Designing an antibody Fv against a polyhydroxyalkanoic acid system family protein

A lysine stood out at this binding site, its positive charge set between a tyrosine and the glutamates of a helix. It belonged to the target, a polyhydroxyalkanoic acid system family protein from Desulfonatronovibrio.

Target sequence: MPHASIVVKTPLNPDTVLKRIQYLADDLLKEHGTQVITLHNNLDSENPDVTLNIGGYTLHGRLFIYSGWVELNVKYPWTASIYKNKIKQEVHEILYSLLNGDT

Starting antibody Fv: VH: QVQLVQSGAEVKKPGSSVKVSCKASGGILLLDLDSWVRQAPGQGLEWMGRIRPYLGPTNYAQKFQGRVTITADKSTSTAYMELSSLRSEDTAVYYCARLVFFIGPDVFDSAMAVWGQGTAVTVSS VL: DIQMTQSPSSLSASVGDRVTITCRASQSIEALVSWYQQKPGKAPKLLIYAASILQSGVPSRFSGSGSGTDFTLTITSLQPEDFATYYCQQSYSGTYTFGQGTKVEIK

Predicted complex (target, then binder):
């Protein structure tokens, strides 16, 4: 299974990072008939698993939260390999804005 | 279906600024993504920048870097494009457009599927 | 920014003709091209995304192909309502670019 690693630097502490990502996941659940993001690990994990369900297709990832930066490792299907760069670009943009945008 | 409704036509003097609004009838969701595109009379389409209205601007075209500012007001579901230091060459119709993502096991792409009606901006002495 | 070059810049054709418009990217952009139709005084309309996938509601006489740097929009049986200007647009980078457009005129 091919995978992509997305790294974002952030001044936020790990607890704040996790809260912002949880807000993203919760908001997508509210708005969505076709896309769902789920954080699988509880409050005790700095490395939660992430699942994105799109049109009946499931993407798996794992979030690594460090002091000063975050890494998201996303597994994607072989048939989507030609879109790897686009996936990385859009995911990086969302994470960057979420973690480094103004209040 | 979302509809994008833009502010009315404007006439501006060189050196001034213009701020065009774009209201989304269905509201703004966290991951919504909009572009701004302009078209001078008799000319082609020119992409200016894009924004996730909930999270903030993401990219600007190199040509407009430093002169364009794209913002949004979540409470009114309205995005704004402001272009400063106007010149006669900035006379154009300005569009906002909503990108729709097409995601599946063999596709991950986006395209400007919904467009506002356009806002004519004239820059003259 | 990635440059998108369309050709021809304009063409005249009769109803029923097969029309081909090409677009070339300054670098490989995989299959991340969209095509738009614009009629005078109107906003552009999305026709094709991901190089070859028709947007909902677009007539089947429109088709797209290509990958890498060279892309094609084809209209297999031109209709009177198809006179318009057509634009390609790359979505490979976050800084999108349009081709300069191709005007299709019908007798």
């Amino acid at each position: 299974m091919p995978h992509a690693s997305i790294v974002v630097k952030t001044p936020l502490n790990p607890d704040t990072v996790l809260k912002r990502i949880q807000y993203l996941a919760d908001d997508l659940l509210k708005e969505h008939g076709t896309q769902v993001i789920t954080l699988h690990n509880n409050l005790d994990s700095e490395n939660p698993d992430v699942t994105l369900n799109i049109g009946g297709y499931t993407l798996h990832g794992r979030l690594f939260i460090y002091s000063g930066w975050v890494e998201l490792n996303v597994k994607y299907p072989w048939t989507a390999s030609i879109y790897k760069n686009k996936i990385k670009q859009e995911v990086h943009e969302i994470l960057y804005s979420l973690l480094n945008g103004d209040t | 279906q979302v509809q994008l409704v833009q502010s009315g036509a404007e006439v501006k003097k060189p050196g001034s600024s213009v701020k065009v609004s774009c209201k989304a009838s269905g509201g703004i969701l966290l991951l919504d993504l909009d572009s701004w595109v302009r078209q001078a009379p008799g000319q082609g389409l020119e992409w200016m920048g894009r924004i996730r209205p909930y999270l903030g601007p993401t990219n600007y075209a190199q040509k407009f870097q430093g002169r364009v500012t794209i913002t949004a007001d979540k409470s009114t579901s309205t995005a704004y494009m402001e272009l400063s230091s106007l010149r006669s060459e900035d006379t154009a119709v300005y569009y906002c457009a909503r990108l729709v993502f097409f995601i599946g096991p063999d596709v991950f792409d986006s395209a400007m599927a919904v467009w506002g009606q356009g806002t004519a901006v004239t820059v003259s002495s | 920014d990635i440059q998108m070059t369309q050709s021809p810049s304009s063409l005249s054709a009769s109803v029923g003709d097969r029309v081909t418009i090409t677009c070339r990217a300054s670098q490989s952009i995989e299959a991340l091209v969209s095509w738009y139709q614009q009629k005078p005084g109107k906003a552009p309309k999305l026709l094709i995304y991901a190089a070859s996938i028709l947007q909902s509601g677009v007539p089947s006489r429109f088709s797209g192909s290509g990958s890498g740097t060279d892309f094609t929009l084809t209209i297999t049986s031109l209709q009177p309502e198809d006179f318009a200007t057509y634009y390609c647009q790359q979505s490979y980078s976050g800084t999108y670019t349009f081709g300069q457009g191709t005007k299709v005129e019908i007798k």

All structures and outcomes here came from computation, not from experiment. Numbering is sequential along each chain, and residues without a heavy-chain or light-chain label are the target's.

That lysine, Lys86, initially hydrogen-bonded to the backbone of light-chain Ser91. Heavy-chain Phe108, in CDR-H3, lay against Tyr83, Lys86, Ile87 and Glu90, while heavy-chain Arg50 and Arg52 formed salt bridges with Glu90 and Glu93. Each step applied swaps to the current lead, and only improvements were carried forward.

The binder bearing the first step's swaps, heavy-chain L55V, T58D and F108R, was predicted to stick far worse than the starting design. The original side chains had touched Ser97, Glu93 and the patch around Lys86, respectively. The variant could not be placed reliably, though arginine near Lys86 and aspartate near Glu93 could both have been repelled.

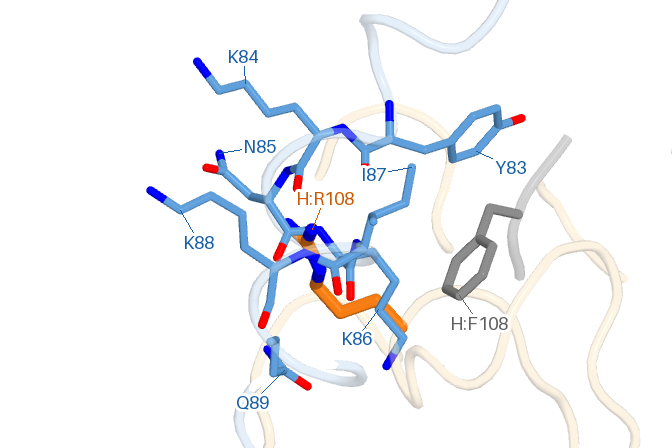
Heavy-chain F108R overlaid on the earlier pose, with the old side chain gray, the new one orange and target residues Tyr83 through Gln89 blue. Dashes in these pictures mark polar contacts in a single prediction; the text counts only contacts that most of the models share.

With heavy-chain F108L and light-chain S91A, predicted engagement with the target faded. Both original residues had contacted Lys86, and no trustworthy pose showed what their replacements did. Leucine may have covered the patch less well than a flat ring.

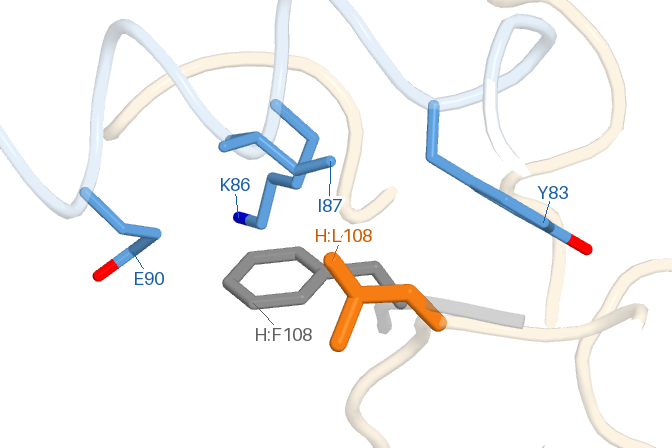
Heavy-chain F108L beside target Tyr83, Lys86, Ile87 and Glu90.

Heavy-chain V107R and F108N yielded a binder expected to grip far less firmly than the current lead. Two nonpolar side chains that had rested on Tyr83 became polar. This plausibly spoiled a hydrophobic contact, although the resulting arrangement was uncertain.

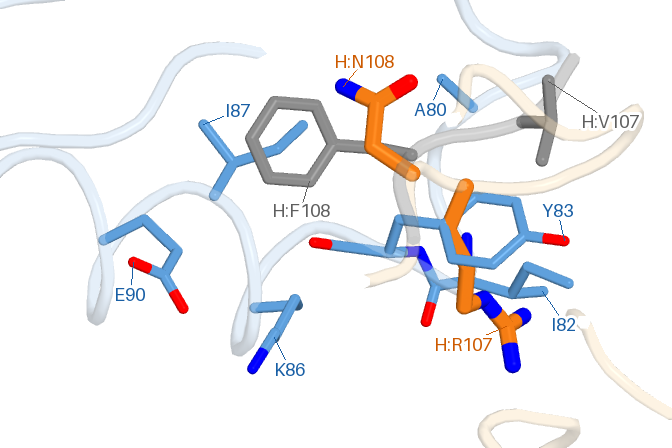
Heavy-chain V107R and F108N overlaid on the earlier pose, near target Tyr83, Lys86 and Ile87.

The next step examined heavy-chain L30A and P57G, which enhanced modelled binding. The leucine had touched Leu24, whereas the alanine met Leu28, and the glycine grazed Ser97 where proline had made no lasting contact. Heavy-chain Ser110 gained a hydrogen bond to Lys86, and heavy-chain Arg50 lost both its proximity to that like charge and its Glu90 bridge. Smaller residues may have let the loops resettle. This variant became the current lead.

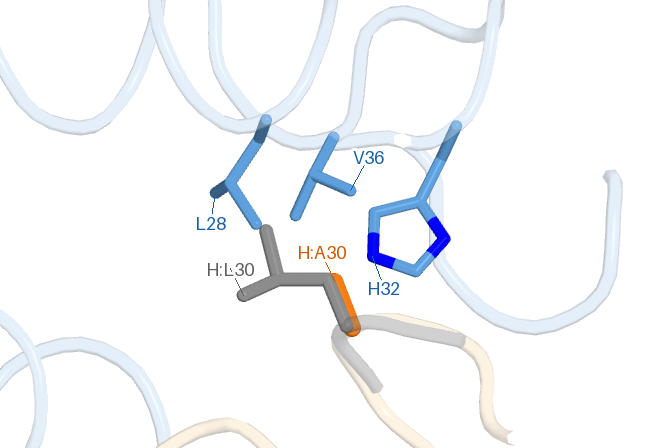
Heavy-chain L30A in the new pose, with target Leu28, His32 and Val36.

The binder bearing light-chain E30H and Y96Q was predicted to stick worse than the current lead. The glutamate's hydrogen bond to Asn85 gave way to histidine packing against Tyr83, and glutamine lost the tyrosine's faint contacts with Lys86, Gln89 and Glu90. The pose also shifted, obscuring the cause.

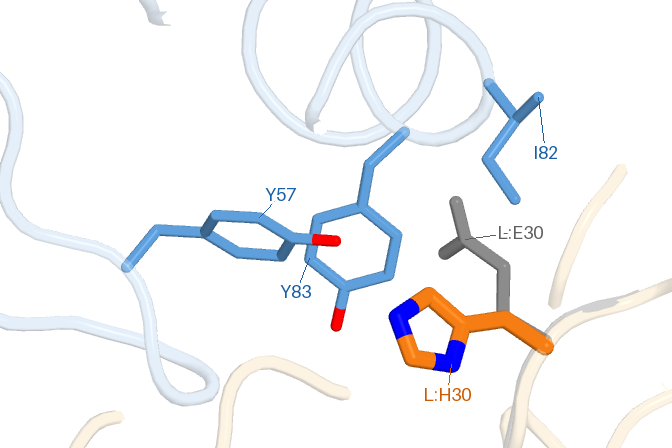
Light-chain E30H in the new pose, with target Tyr57, Ile82 and Tyr83.

With heavy-chain V107F and light-chain L32Y, computed engagement faded sharply. Both original side chains had leaned on Tyr83, the leucine on Lys86 too. No dependable pose emerged, perhaps because two added rings crowded this spot.

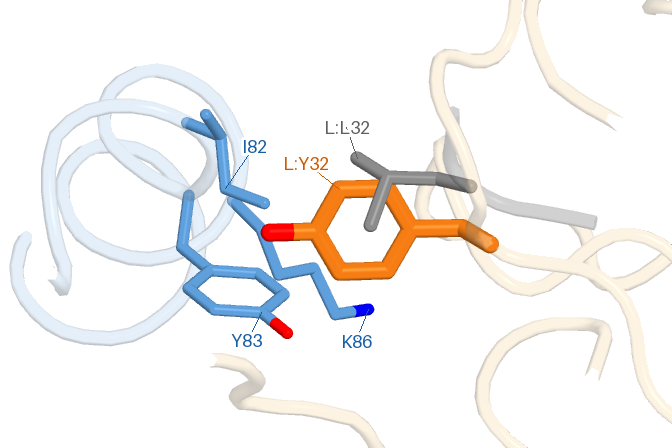
Light-chain L32Y beside target Ile82, Tyr83 and Lys86.

Heavy-chain G104T and light-chain G94L yielded a binder predicted to grip more firmly. The threonine only brushed Tyr57, as glycine had. The leucine, however, turned glancing contacts into packing against Gln89 and Glu93, with a backbone hydrogen bond to Gln89. It probably helped by covering the carbon stems of those polar side chains, though heavy-chain Arg50 also regained its Glu90 bridge. Both swaps were carried forward.

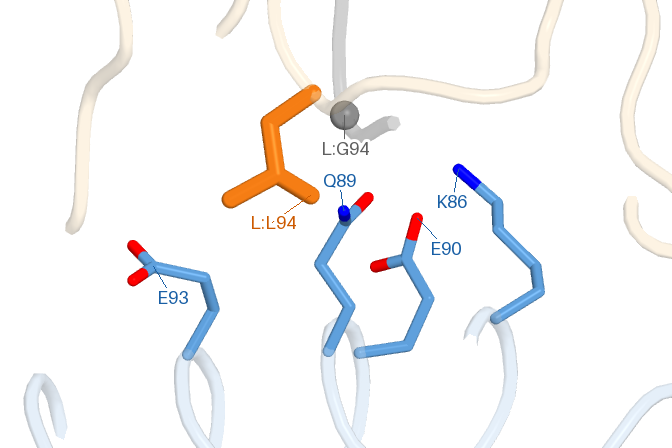
Light-chain G94L beside target Lys86, Gln89, Glu90 and Glu93.

Heavy-chain R50Y and P105L were examined with light-chain L32V, and they diminished modelled binding. Tyrosine gave up the arginine's Glu90 bridge, and the new leucine kept the proline's packing against Tyr57 but not its backbone hydrogen bond. Valine still met Tyr83 and Lys86, so the lost polar contacts seemed the likelier cause.

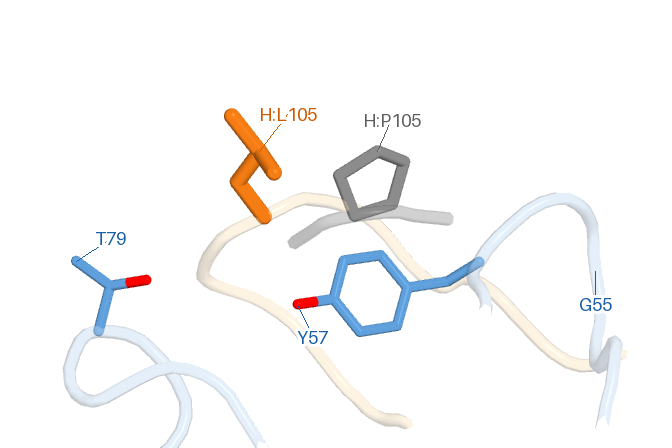
Heavy-chain P105L beside target Gly55, Tyr57 and Thr79.

The binder bearing heavy-chain A30E and light-chain S93D was expected to stick about as well as the current lead. Glutamate rested against His32 in place of the alanine's backbone hydrogen bond to Glu31, while aspartate, like serine, only skimmed Lys86 and Gln89. Gains and losses elsewhere apparently balanced, and neither swap was kept.

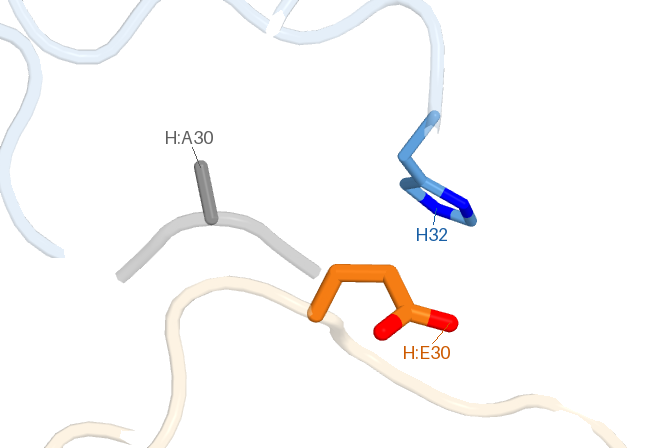
Heavy-chain A30E in the new pose, with target His32.

With heavy-chain L29I and Y54I, predicted engagement remained roughly steady. The first swap lost contact with Glu31. The second exchanged a hydrogen bond to Asp27 for packing against Leu28 and His32, suggesting that this edge accepted either kind of contact.

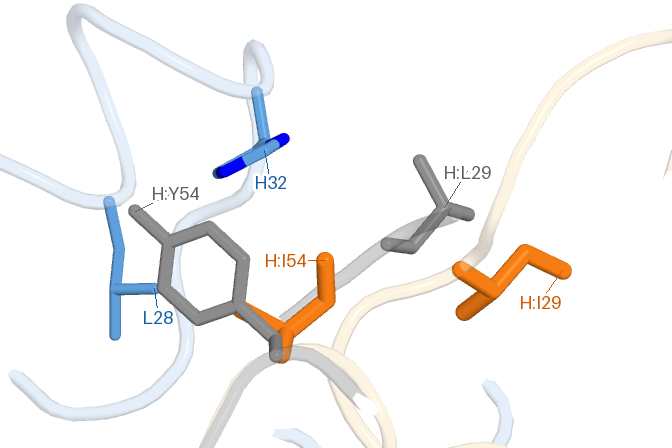
Heavy-chain Y54I and L29I in the new pose, with target Leu28 and His32.

Heavy-chain R52W and F108Y with light-chain L94T yielded a far weaker computed grip. Tryptophan still touched Ile94 but could not replace the arginine's salt bridge to Glu90, and tyrosine kept the phenylalanine's contacts except Glu90. Threonine preserved the leucine's contacts, so the losses at Glu90 were the likely explanation.

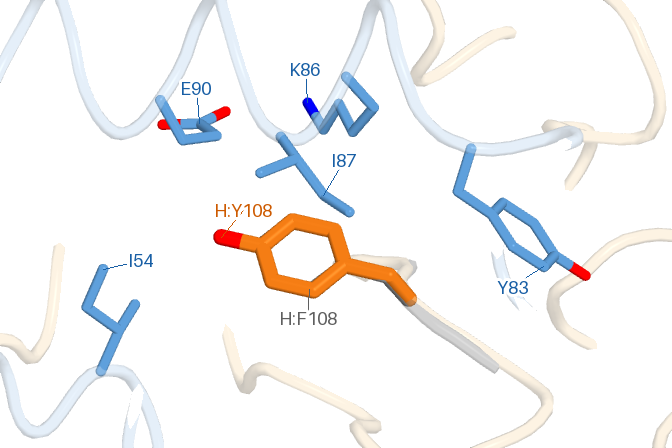
Heavy-chain F108Y in the new pose, with target Tyr83, Lys86, Ile87 and Glu90.

The next step examined heavy-chain I28G and L99I with light-chain E30D, which enhanced predicted binding. Their own contacts did not explain this: neither heavy-chain position held the target before or after, and the aspartate merely grazed Ile82. Elsewhere, heavy-chain Tyr54 moved its hydrogen bond from Asp27 to His32, heavy-chain Pro105 reached Pro77, and heavy-chain Arg50 was no longer close to Lys86. The benefit may have been indirect. All three swaps entered the current lead.

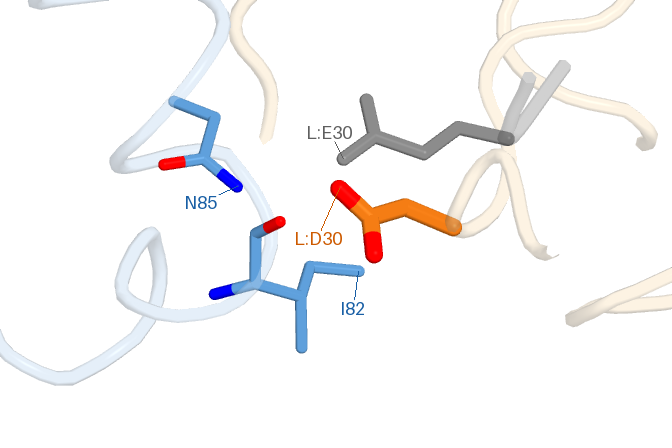
Light-chain E30D beside target Ile82 and Asn85.

The binder bearing light-chain S93N and L94I was predicted to stick about as well as the current lead. Asparagine stayed as peripheral as serine. Isoleucine retained the packing against Gln89 and Glu93 and added Glu90, so either aliphatic shape seemed to serve.

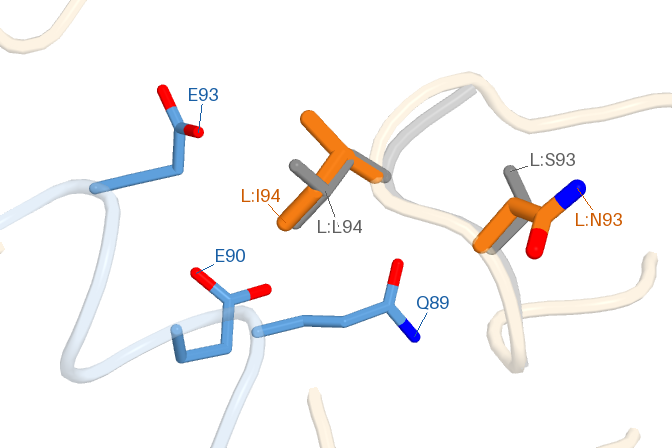
Light-chain L94I and S93N beside target Gln89, Glu90 and Glu93.

With heavy-chain L55F and T104S plus light-chain L94F, modelled engagement faded greatly. The heavy-chain ring added Ile94 to the leucine's contacts with Ser97 and Leu98, the light-chain ring added Glu90, and serine still brushed Tyr57. However, contacts with Gly55 and Val36 and the hydrogen bond to His32 disappeared. The extra bulk may have displaced neighbouring residues.

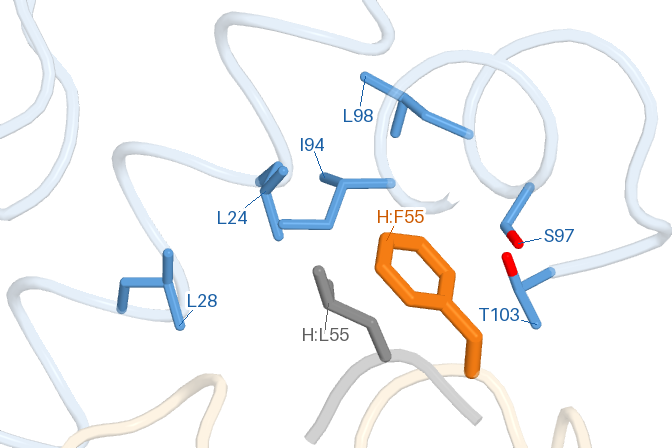
Heavy-chain L55F beside target Leu24, Leu28, Ile94, Ser97 and Leu98.

Heavy-chain F108L and light-chain D30N yielded a binder expected to grip far less firmly. Leucine reached Tyr83, Lys86 and Ile87 but, unlike the ring, missed Glu90, and contacts with His32 and Pro77 were lost elsewhere. Asparagine grazed Ile82 as aspartate had, making the missing ring the stronger suspect.

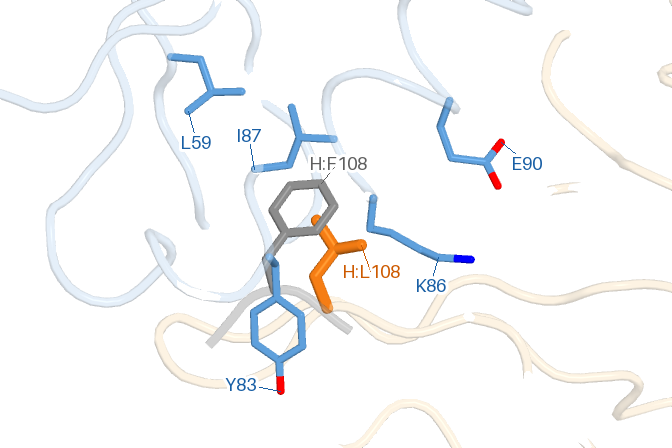
Heavy-chain F108L beside target Leu59, Tyr83, Lys86, Ile87 and Glu90.

Heavy-chain L29D and R52K were examined next and left computed binding essentially unaffected. Aspartate hydrogen-bonded to the backbone of Gly55, where leucine had packed. Lysine bridged to Glu93 instead of the arginine's Glu90, suggesting that a positive charge here could use either glutamate.

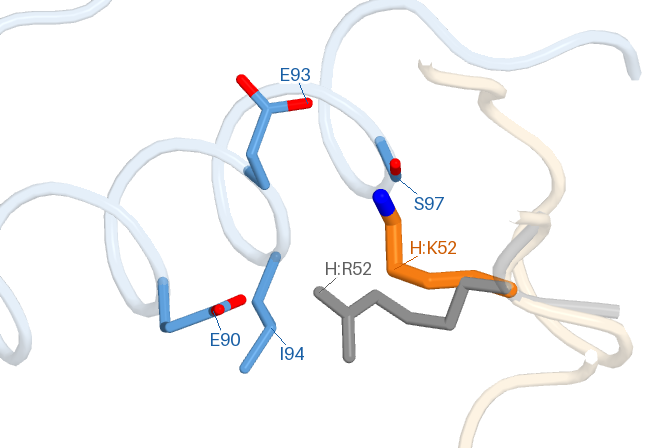
Heavy-chain R52K beside target Glu90, Glu93, Ile94 and Ser97.

The binder bearing heavy-chain Y54H and F108P was predicted to stick far worse than the current lead. The tyrosine had held Leu28 and His32, and the phenylalanine the patch around Lys86. No reliable pose was found, but proline removed the aromatic ring and may also have distorted CDR-H3.

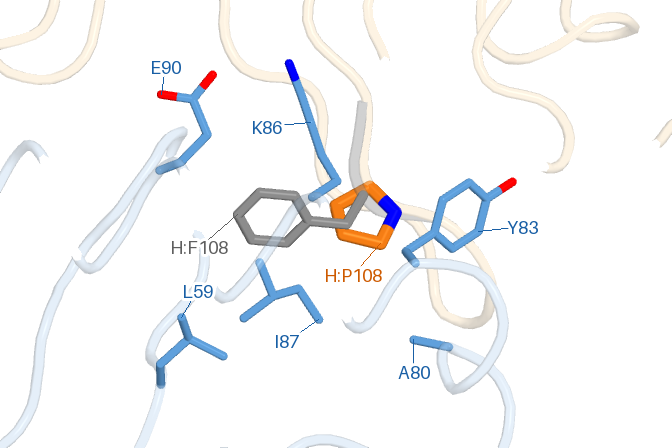
Heavy-chain F108P overlaid on the earlier pose, near target Tyr83, Lys86, Ile87 and Glu90.

The best design overall came from the twelfth step and carried heavy-chain I28G, L30A, P57G, L99I and G104T with light-chain E30D and G94L. It was predicted to bind far better than the start, with a confidently modelled interface.

Final design: VH: QVQLVQSGAEVKKPGSSVKVSCKASGGGLALDLDSWVRQAPGQGLEWMGRIRPYLGGTNYAQKFQGRVTITADKSTSTAYMELSSLRSEDTAVYYCARIVFFITPDVFDSAMAVWGQGTAVTVSS VL: DIQMTQSPSSLSASVGDRVTITCRASQSIDALVSWYQQKPGKAPKLLIYAASILQSGVPSRFSGSGSGTDFTLTITSLQPEDFATYYCQQSYSLTYTFGQGTKVEIK

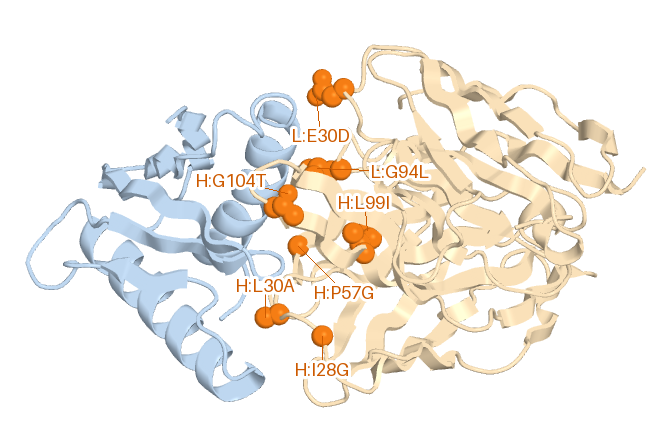
The whole final complex, with the target pale blue, the binder pale orange and side chains that differ from the start as orange spheres.

The predictions favored phenylalanine at heavy-chain 108, spanning Tyr83, Lys86, Ile87 and Glu90. Every variant replacing it fared worse, although none changed it alone. Around it they favored modest aliphatic side chains: heavy-chain Val107 and light-chain Leu32 against Tyr83, leucine or isoleucine at light-chain 94 over Gln89 and Glu93, and heavy-chain Leu55 against Ser97 and Leu98. Positive charges at heavy-chain 50 and 52 suited the glutamates, while Lys86 took neutral hydrogen-bond partners in heavy-chain Ser110 and the backbone of light-chain Ser91.

Heavy-chain 29 and 30 and light-chain 93 appeared more tolerant of change. As far as combined swaps could show, the things to avoid were losing the central phenylalanine, replacing the salt-bridging arginines with aromatics, and putting bulky rings where valine or leucine already fitted.